The binder, an antibody Fv, covered a mostly helical surface of a bacterial polymerase nucleotidyl transferase domain-containing protein. The site combined an arginine-bearing helix near the N terminus, part of a second helix, and the C-terminal strand and tail.

Target sequence: MHSAIAQHLPRIATICQRFGVRRLEVFGSAARAEDFDPGTSDVDFLVEFADNAPVGLHSFFGTKAALEQLLGRPVDLIEPDAVRNPYVLASINRHREPVYVAA

Starting design: VH: QVQLVQSGAEVKKPGSSVKVSCKASGYTFTDYFMSWVRQAPGQGLEYLGIILLKLDWTNYNEKFKGRVTITADKSTSTAYMELSSLRSEDTAVYYCARSPVSKTDDNTNDDVWGQGTMVTVSS VL: DVVMTQSPLSLPVTLGQPASISCRSSQSVTDVLGYSQIYWFQQRPGQSPRRLIYENSNRDSGVPDRFSGSGSGTDFTLKISRVEAEDVGVYYCMQEVHLPYTFGQGTKLEIK

All structures and binding outcomes described here were computed, with no experimental measurements behind them. Residues are numbered sequentially along each chain, and the starting design served as the first running best.

## Variant 1: heavy-chain T58A

Heavy-chain Thr58, in CDR-H2, had no consistent contact with the target. With T58A, the predicted interface was far worse than that of the running best. No reliable binding arrangement emerged. Direct contacts did not explain this, although the threonine may have supported the loop carrying its neighbour Trp57.

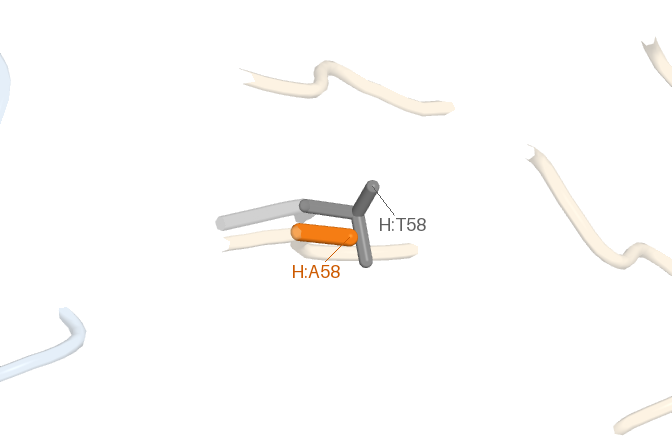
Heavy-chain T58A is shown with the old side chain gray and the new one orange; target residues, blue in close-ups, are too distant to appear. Only one of the repeated predictions is pictured each time, with dashes for its possible hydrogen bonds; the text follows the consensus of the predictions, so the two can differ.

## Variant 2: light-chain V32S

Light-chain Val32, in CDR-L1, nestled against target Ile15, Ala66, Gln69 and Leu70. For V32S, predicted binding deteriorated sharply. The binder could no longer be placed with confidence, probably because a small, polar serine could not fill this largely hydrophobic patch.

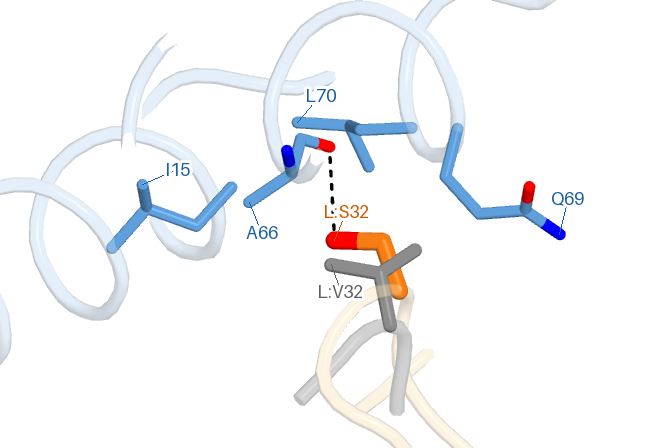
Light-chain V32S is shown with target Ile15, Ala66, Gln69 and Leu70.

## Variant 3: light-chain Q37E

Light-chain Gln37, in CDR-L1, rested against target Arg11. Carrying Q37E, the binder was expected to bind more readily, and it became the running best. Glu37 kept that contact and formed salt bridges with target Arg11 and Arg18. Elsewhere, light-chain Leu99 reached target Pro10, while heavy-chain Trp57 lost a hydrogen bond to the backbone of target Ala6. The gain likely came from adding a complementary charge with little change in shape.

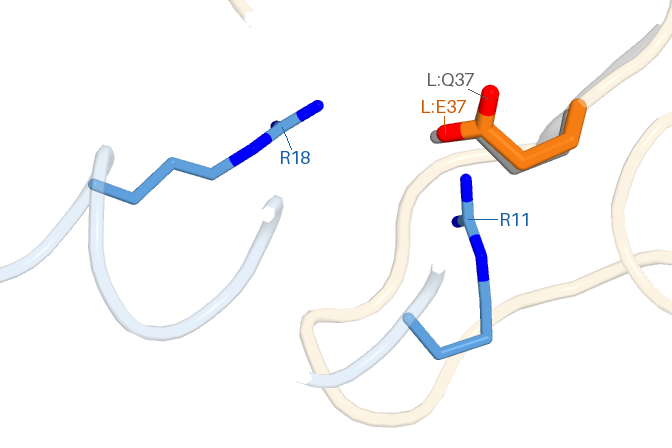
Light-chain Q37E is shown with target Arg11 and Arg18.

## Variant 4: light-chain D31N

Light-chain Asp31, in CDR-L1, formed a salt bridge with target Arg11. As a variant of the running best, D31N was predicted to be a much weaker binder. Its position on the target was uncertain. Asparagine resembles aspartate in size but is neutral, which suggested that the charge mattered.

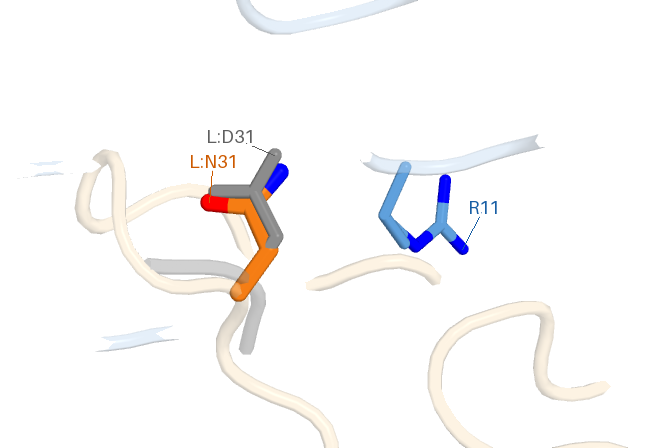
Light-chain D31N is shown with target Arg11.

## Variant 5: heavy-chain L55F and K103E

Heavy-chain Leu55, in CDR-H2, lay against target Pro98 and Val99, and heavy-chain Lys103, in CDR-H3, against target Arg18. Relative to the running best, computed binding fell greatly with L55F and K103E. The binder sat differently, with its Phe55 meeting target Phe61, Lys64, Ala65 and Glu68 and its Glu103 making no lasting contact. The ring may have fitted poorly against the strand, but the effects of the two changes could not be separated.

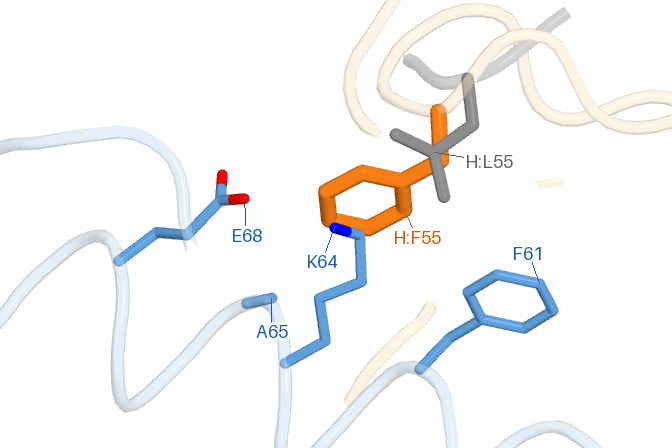
Heavy-chain L55F is shown with target Phe61, Lys64, Ala65 and Glu68, with the old binder superimposed on the new pose.

## Variant 6: heavy-chain S102V and D111A

In CDR-H3, heavy-chain Ser102 touched target Gln17 and made a backbone hydrogen bond to it, whereas heavy-chain Asp111 had no regular target partner. With S102V and D111A, the modelled interface was better, and both changes were carried forward. Val102 kept the hydrogen bond and spread its packing across target Thr14, Gln17 and Arg18. Its branched side chain plausibly covered the nonpolar parts of these residues, though D111A may also have contributed.

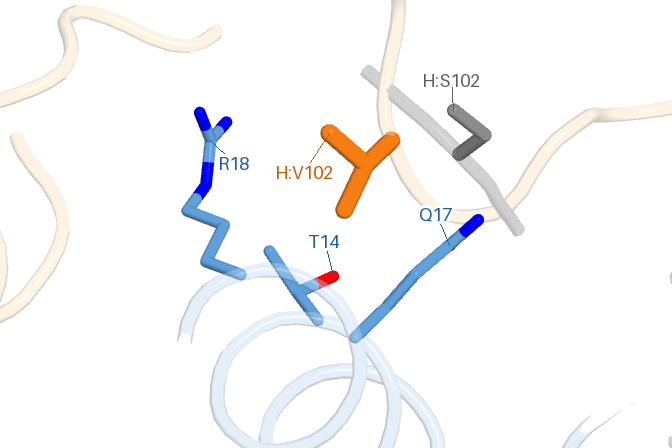
Heavy-chain S102V is shown with target Thr14, Gln17 and Arg18.

## Variant 7: light-chain V32G

Light-chain Val32 still sat among target Ile15, Ala66, Gln69 and Leu70. For V32G, predicted binding deteriorated severely. Glycine only grazed the same residues. Together with the serine variant, this pointed to a need for nonpolar bulk between the two helices.

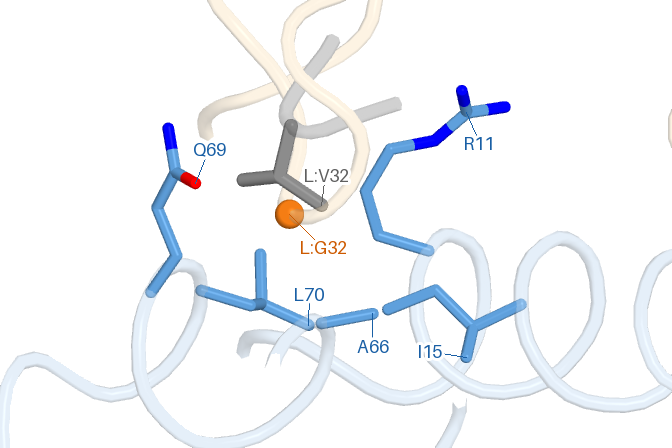
Light-chain V32G is shown with target Arg11, Ile15, Ala66, Gln69 and Leu70.

## Variant 8: heavy-chain L52V and light-chain V97W

Heavy-chain Leu52, in CDR-H2, contacted target Leu9 and Pro10, while light-chain Val97, in CDR-L3, just brushed target Arg11. With L52V and V97W, the binder was expected to bind far less readily than the running best. Val52 scarcely reached target Pro10, whereas Trp97 leaned on target Arg11 and Gln69.

Some contacts appeared elsewhere, including a backbone hydrogen bond between light-chain Thr30 and target Gln69. However, heavy-chain Val101 lost its backbone hydrogen bond to target Thr14, heavy-chain Val102 left target Arg18, and light-chain Val32 left target Ile15. The new contacts apparently did not compensate, and neither change could be singled out.

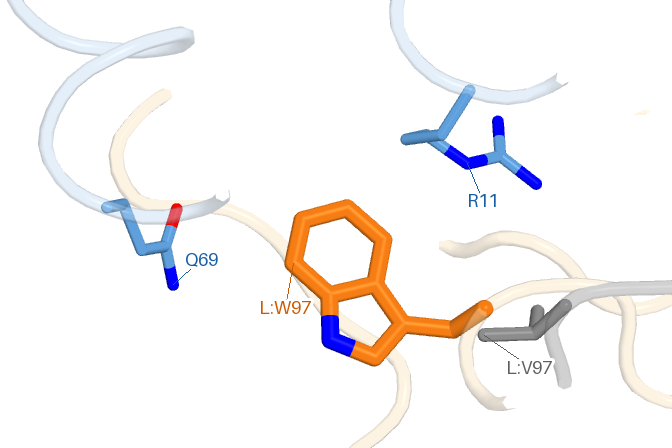
Light-chain V97W is shown with target Arg11 and Gln69.

## Variant 9: heavy-chain V101Y

Heavy-chain Val101, in CDR-H3, lay against target Ala13 and Gln17 and made a backbone hydrogen bond to target Thr14. Relative to the running best, computed binding declined with V101Y. Tyrosine kept the packing but lost the hydrogen bond. Heavy-chain Leu52, Leu55 and Val102 also parted from target Pro10, Leu9 and Arg18, respectively, suggesting that the large ring eased the heavy chain away from the helix.

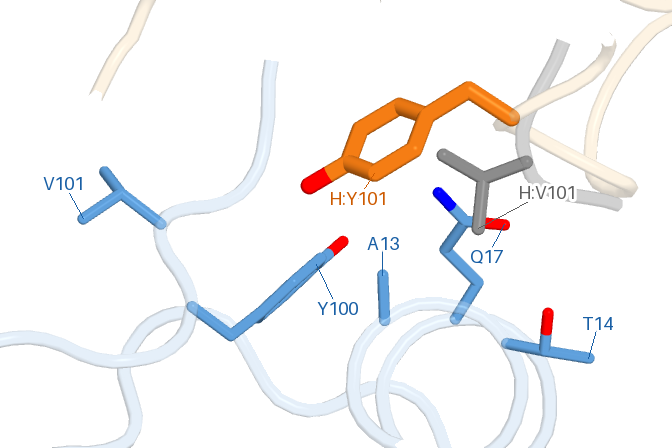
Heavy-chain V101Y is shown with target residues Ala13, Thr14, Gln17, Tyr100 and Val101.

## Variant 10: heavy-chain V102A

Heavy-chain Val102 covered target Thr14, Gln17 and Arg18, with a backbone hydrogen bond to Gln17. V102A was predicted to be a weaker binder than the running best. Alanine made only glancing contact with target Gln17. Heavy-chain Leu52 and Leu55 again left target Pro10 and Leu9, and heavy-chain Val101 lost its hydrogen bond to target Thr14. Because heavy-chain Ala111 was still present, this supported a contribution from the valine itself, probably through packing.

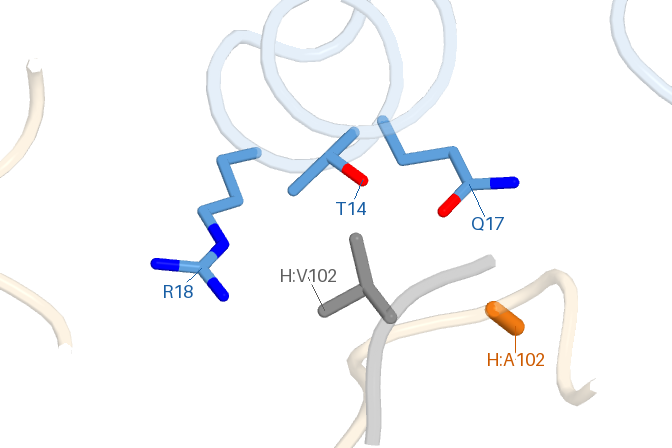
Heavy-chain V102A is shown with target Thr14, Gln17 and Arg18.

## Variant 11: heavy-chain K103Y

In the running best, heavy-chain Lys103 no longer had a persistent target contact. The predicted interface improved with K103Y, and this variant became the running best. Tyr103 likewise had no stable target partner, and heavy-chain Val102 lost its backbone hydrogen bond to target Gln17. The contacts therefore did not explain the gain, though an effect on CDR-H3 conformation was possible.

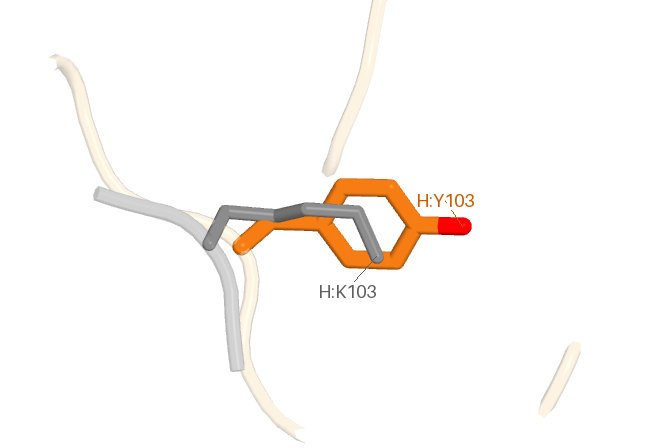
Heavy-chain K103Y is shown, with no target residue near enough to be drawn.

## Variant 12: heavy-chain D31Y and W57F

Heavy-chain Asp31, in CDR-H1, touched target Ala103, and heavy-chain Trp57, in CDR-H2, lay across target Ala6, Leu9 and Pro10. For D31Y with W57F, predicted binding deteriorated greatly. No well-defined complex was obtained. The smaller phenylalanine ring may have covered the helix less well, but the tyrosine could equally have been responsible.

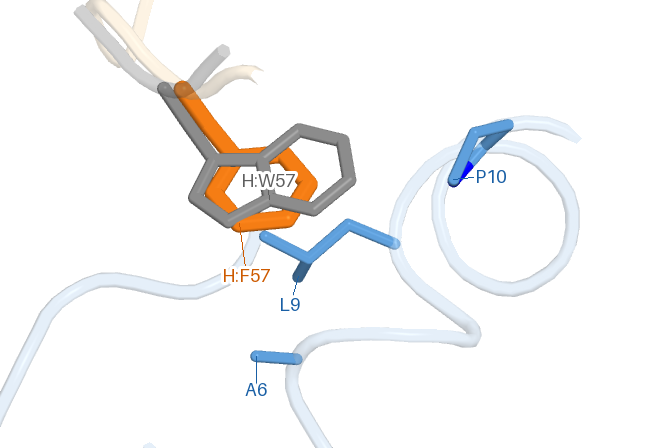
Heavy-chain W57F is shown with target Ala6, Leu9 and Pro10.

## Variant 13: heavy-chain W57Y and light-chain V32A

Heavy-chain Trp57 covered target Ala6, Leu9 and Pro10, while light-chain Val32 met target Ile15, Ala66, Gln69 and Leu70. Carrying W57Y and V32A, the binder was expected to bind much less readily than the running best. Its placement was unresolved. Both changes reduced nonpolar surface at largely hydrophobic patches, a plausible cause, although their separate shares were unknown.

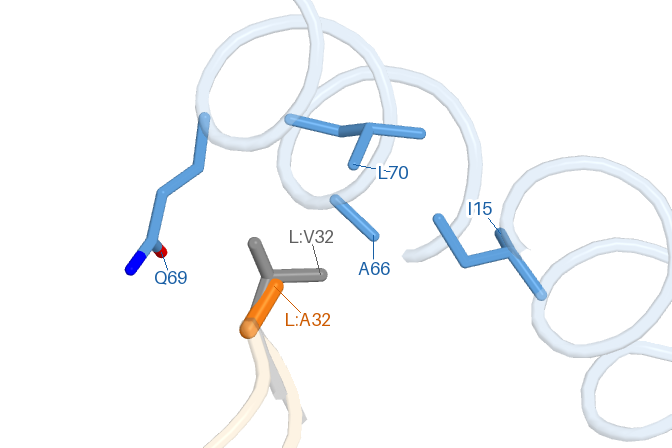
Light-chain V32A is shown with target Ile15, Ala66, Gln69 and Leu70, with the variant superimposed on the earlier design's pose.

## Variant 14: light-chain L99H

Light-chain Leu99, in CDR-L3, rested on target Pro10. As a variant of the running best, L99H was computed to be a far weaker binder. No dependable bound structure emerged. A polar, rigid imidazole was probably a poorer partner than leucine for the nonpolar proline ring.

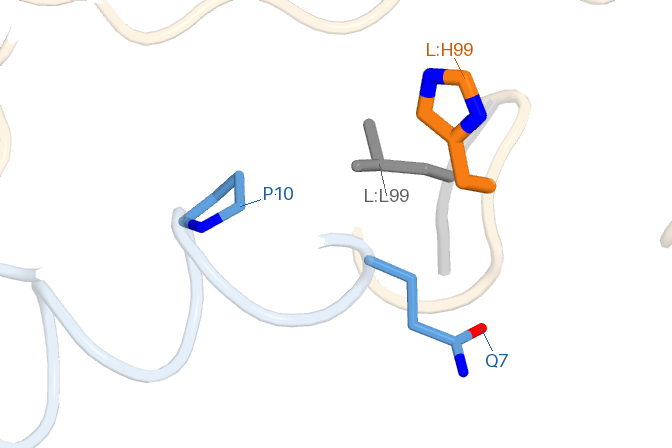
Light-chain L99H is shown with target Gln7 and Pro10, with the variant superimposed on the earlier design's pose.

## Variant 15: heavy-chain V101L

Heavy-chain Val101 still contacted target Ala13 and Gln17 and held its backbone hydrogen bond to target Thr14. Relative to the running best, predicted binding dropped steeply with V101L. Leucine retained only the contact with target Ala13. Heavy-chain Leu52 left target Leu9 and Pro10, and heavy-chain Leu55 left target Leu9. As with tyrosine, a side chain larger than valine seemed to prevent close seating on the helix.

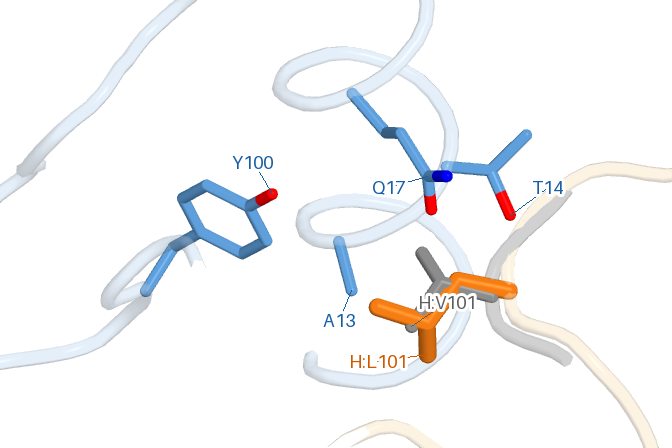
Heavy-chain V101L is shown with target Ala13, Thr14, Gln17 and Tyr100.

## The final design and the target's preferences

The overall best was variant 11, which carried light-chain Q37E and heavy-chain S102V, K103Y and D111A. It was predicted to bind far better than the starting design, with a confidently modelled interface.

Final design: VH: QVQLVQSGAEVKKPGSSVKVSCKASGYTFTDYFMSWVRQAPGQGLEYLGIILLKLDWTNYNEKFKGRVTITADKSTSTAYMELSSLRSEDTAVYYCARSPVVYTDDNTNDAVWGQGTMVTVSS VL: DVVMTQSPLSLPVTLGQPASISCRSSQSVTDVLGYSEIYWFQQRPGQSPRRLIYENSNRDSGVPDRFSGSGSGTDFTLKISRVEAEDVGVYYCMQEVHLPYTFGQGTKLEIK

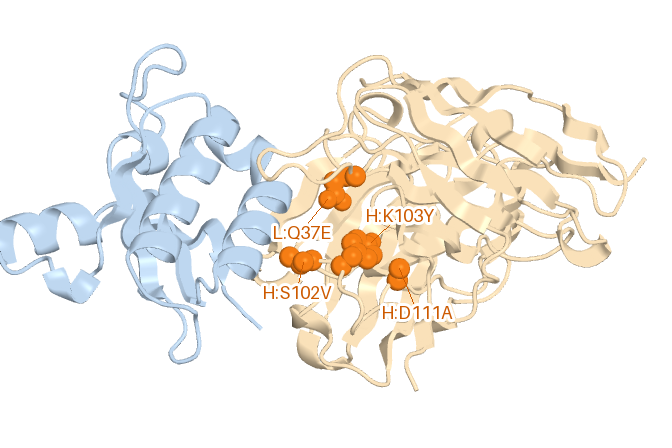
The whole final complex is shown with the target pale blue, the binder pale orange, and side chains that differ from the start as orange spheres.

The predictions favored acidic side chains opposite the target's arginines. In the final design, light-chain Asp31 and Glu37 paired with target Arg11, and light-chain Glu55, which was never varied, with target Arg18. They also favored nonpolar side chains of fitting size: light-chain Val32 between the helices, light-chain Leu99 on target Pro10, and heavy-chain Val101 and Val102 along target Ala13, Thr14, Gln17 and Arg18. Heavy-chain Leu52, Leu55 and Trp57 covered the region around target Leu9, Pro10 and the strand, and appeared worth keeping, although each was altered only alongside another change. Away from direct contacts, heavy-chain Thr58 was preferred to alanine and Tyr103 to lysine, for unclear reasons.

The predictions argued against neutralizing the acids facing target Arg11, shrinking light-chain Val32 or heavy-chain Val102, putting a polar ring at light-chain position 99, and enlarging heavy-chain Val101.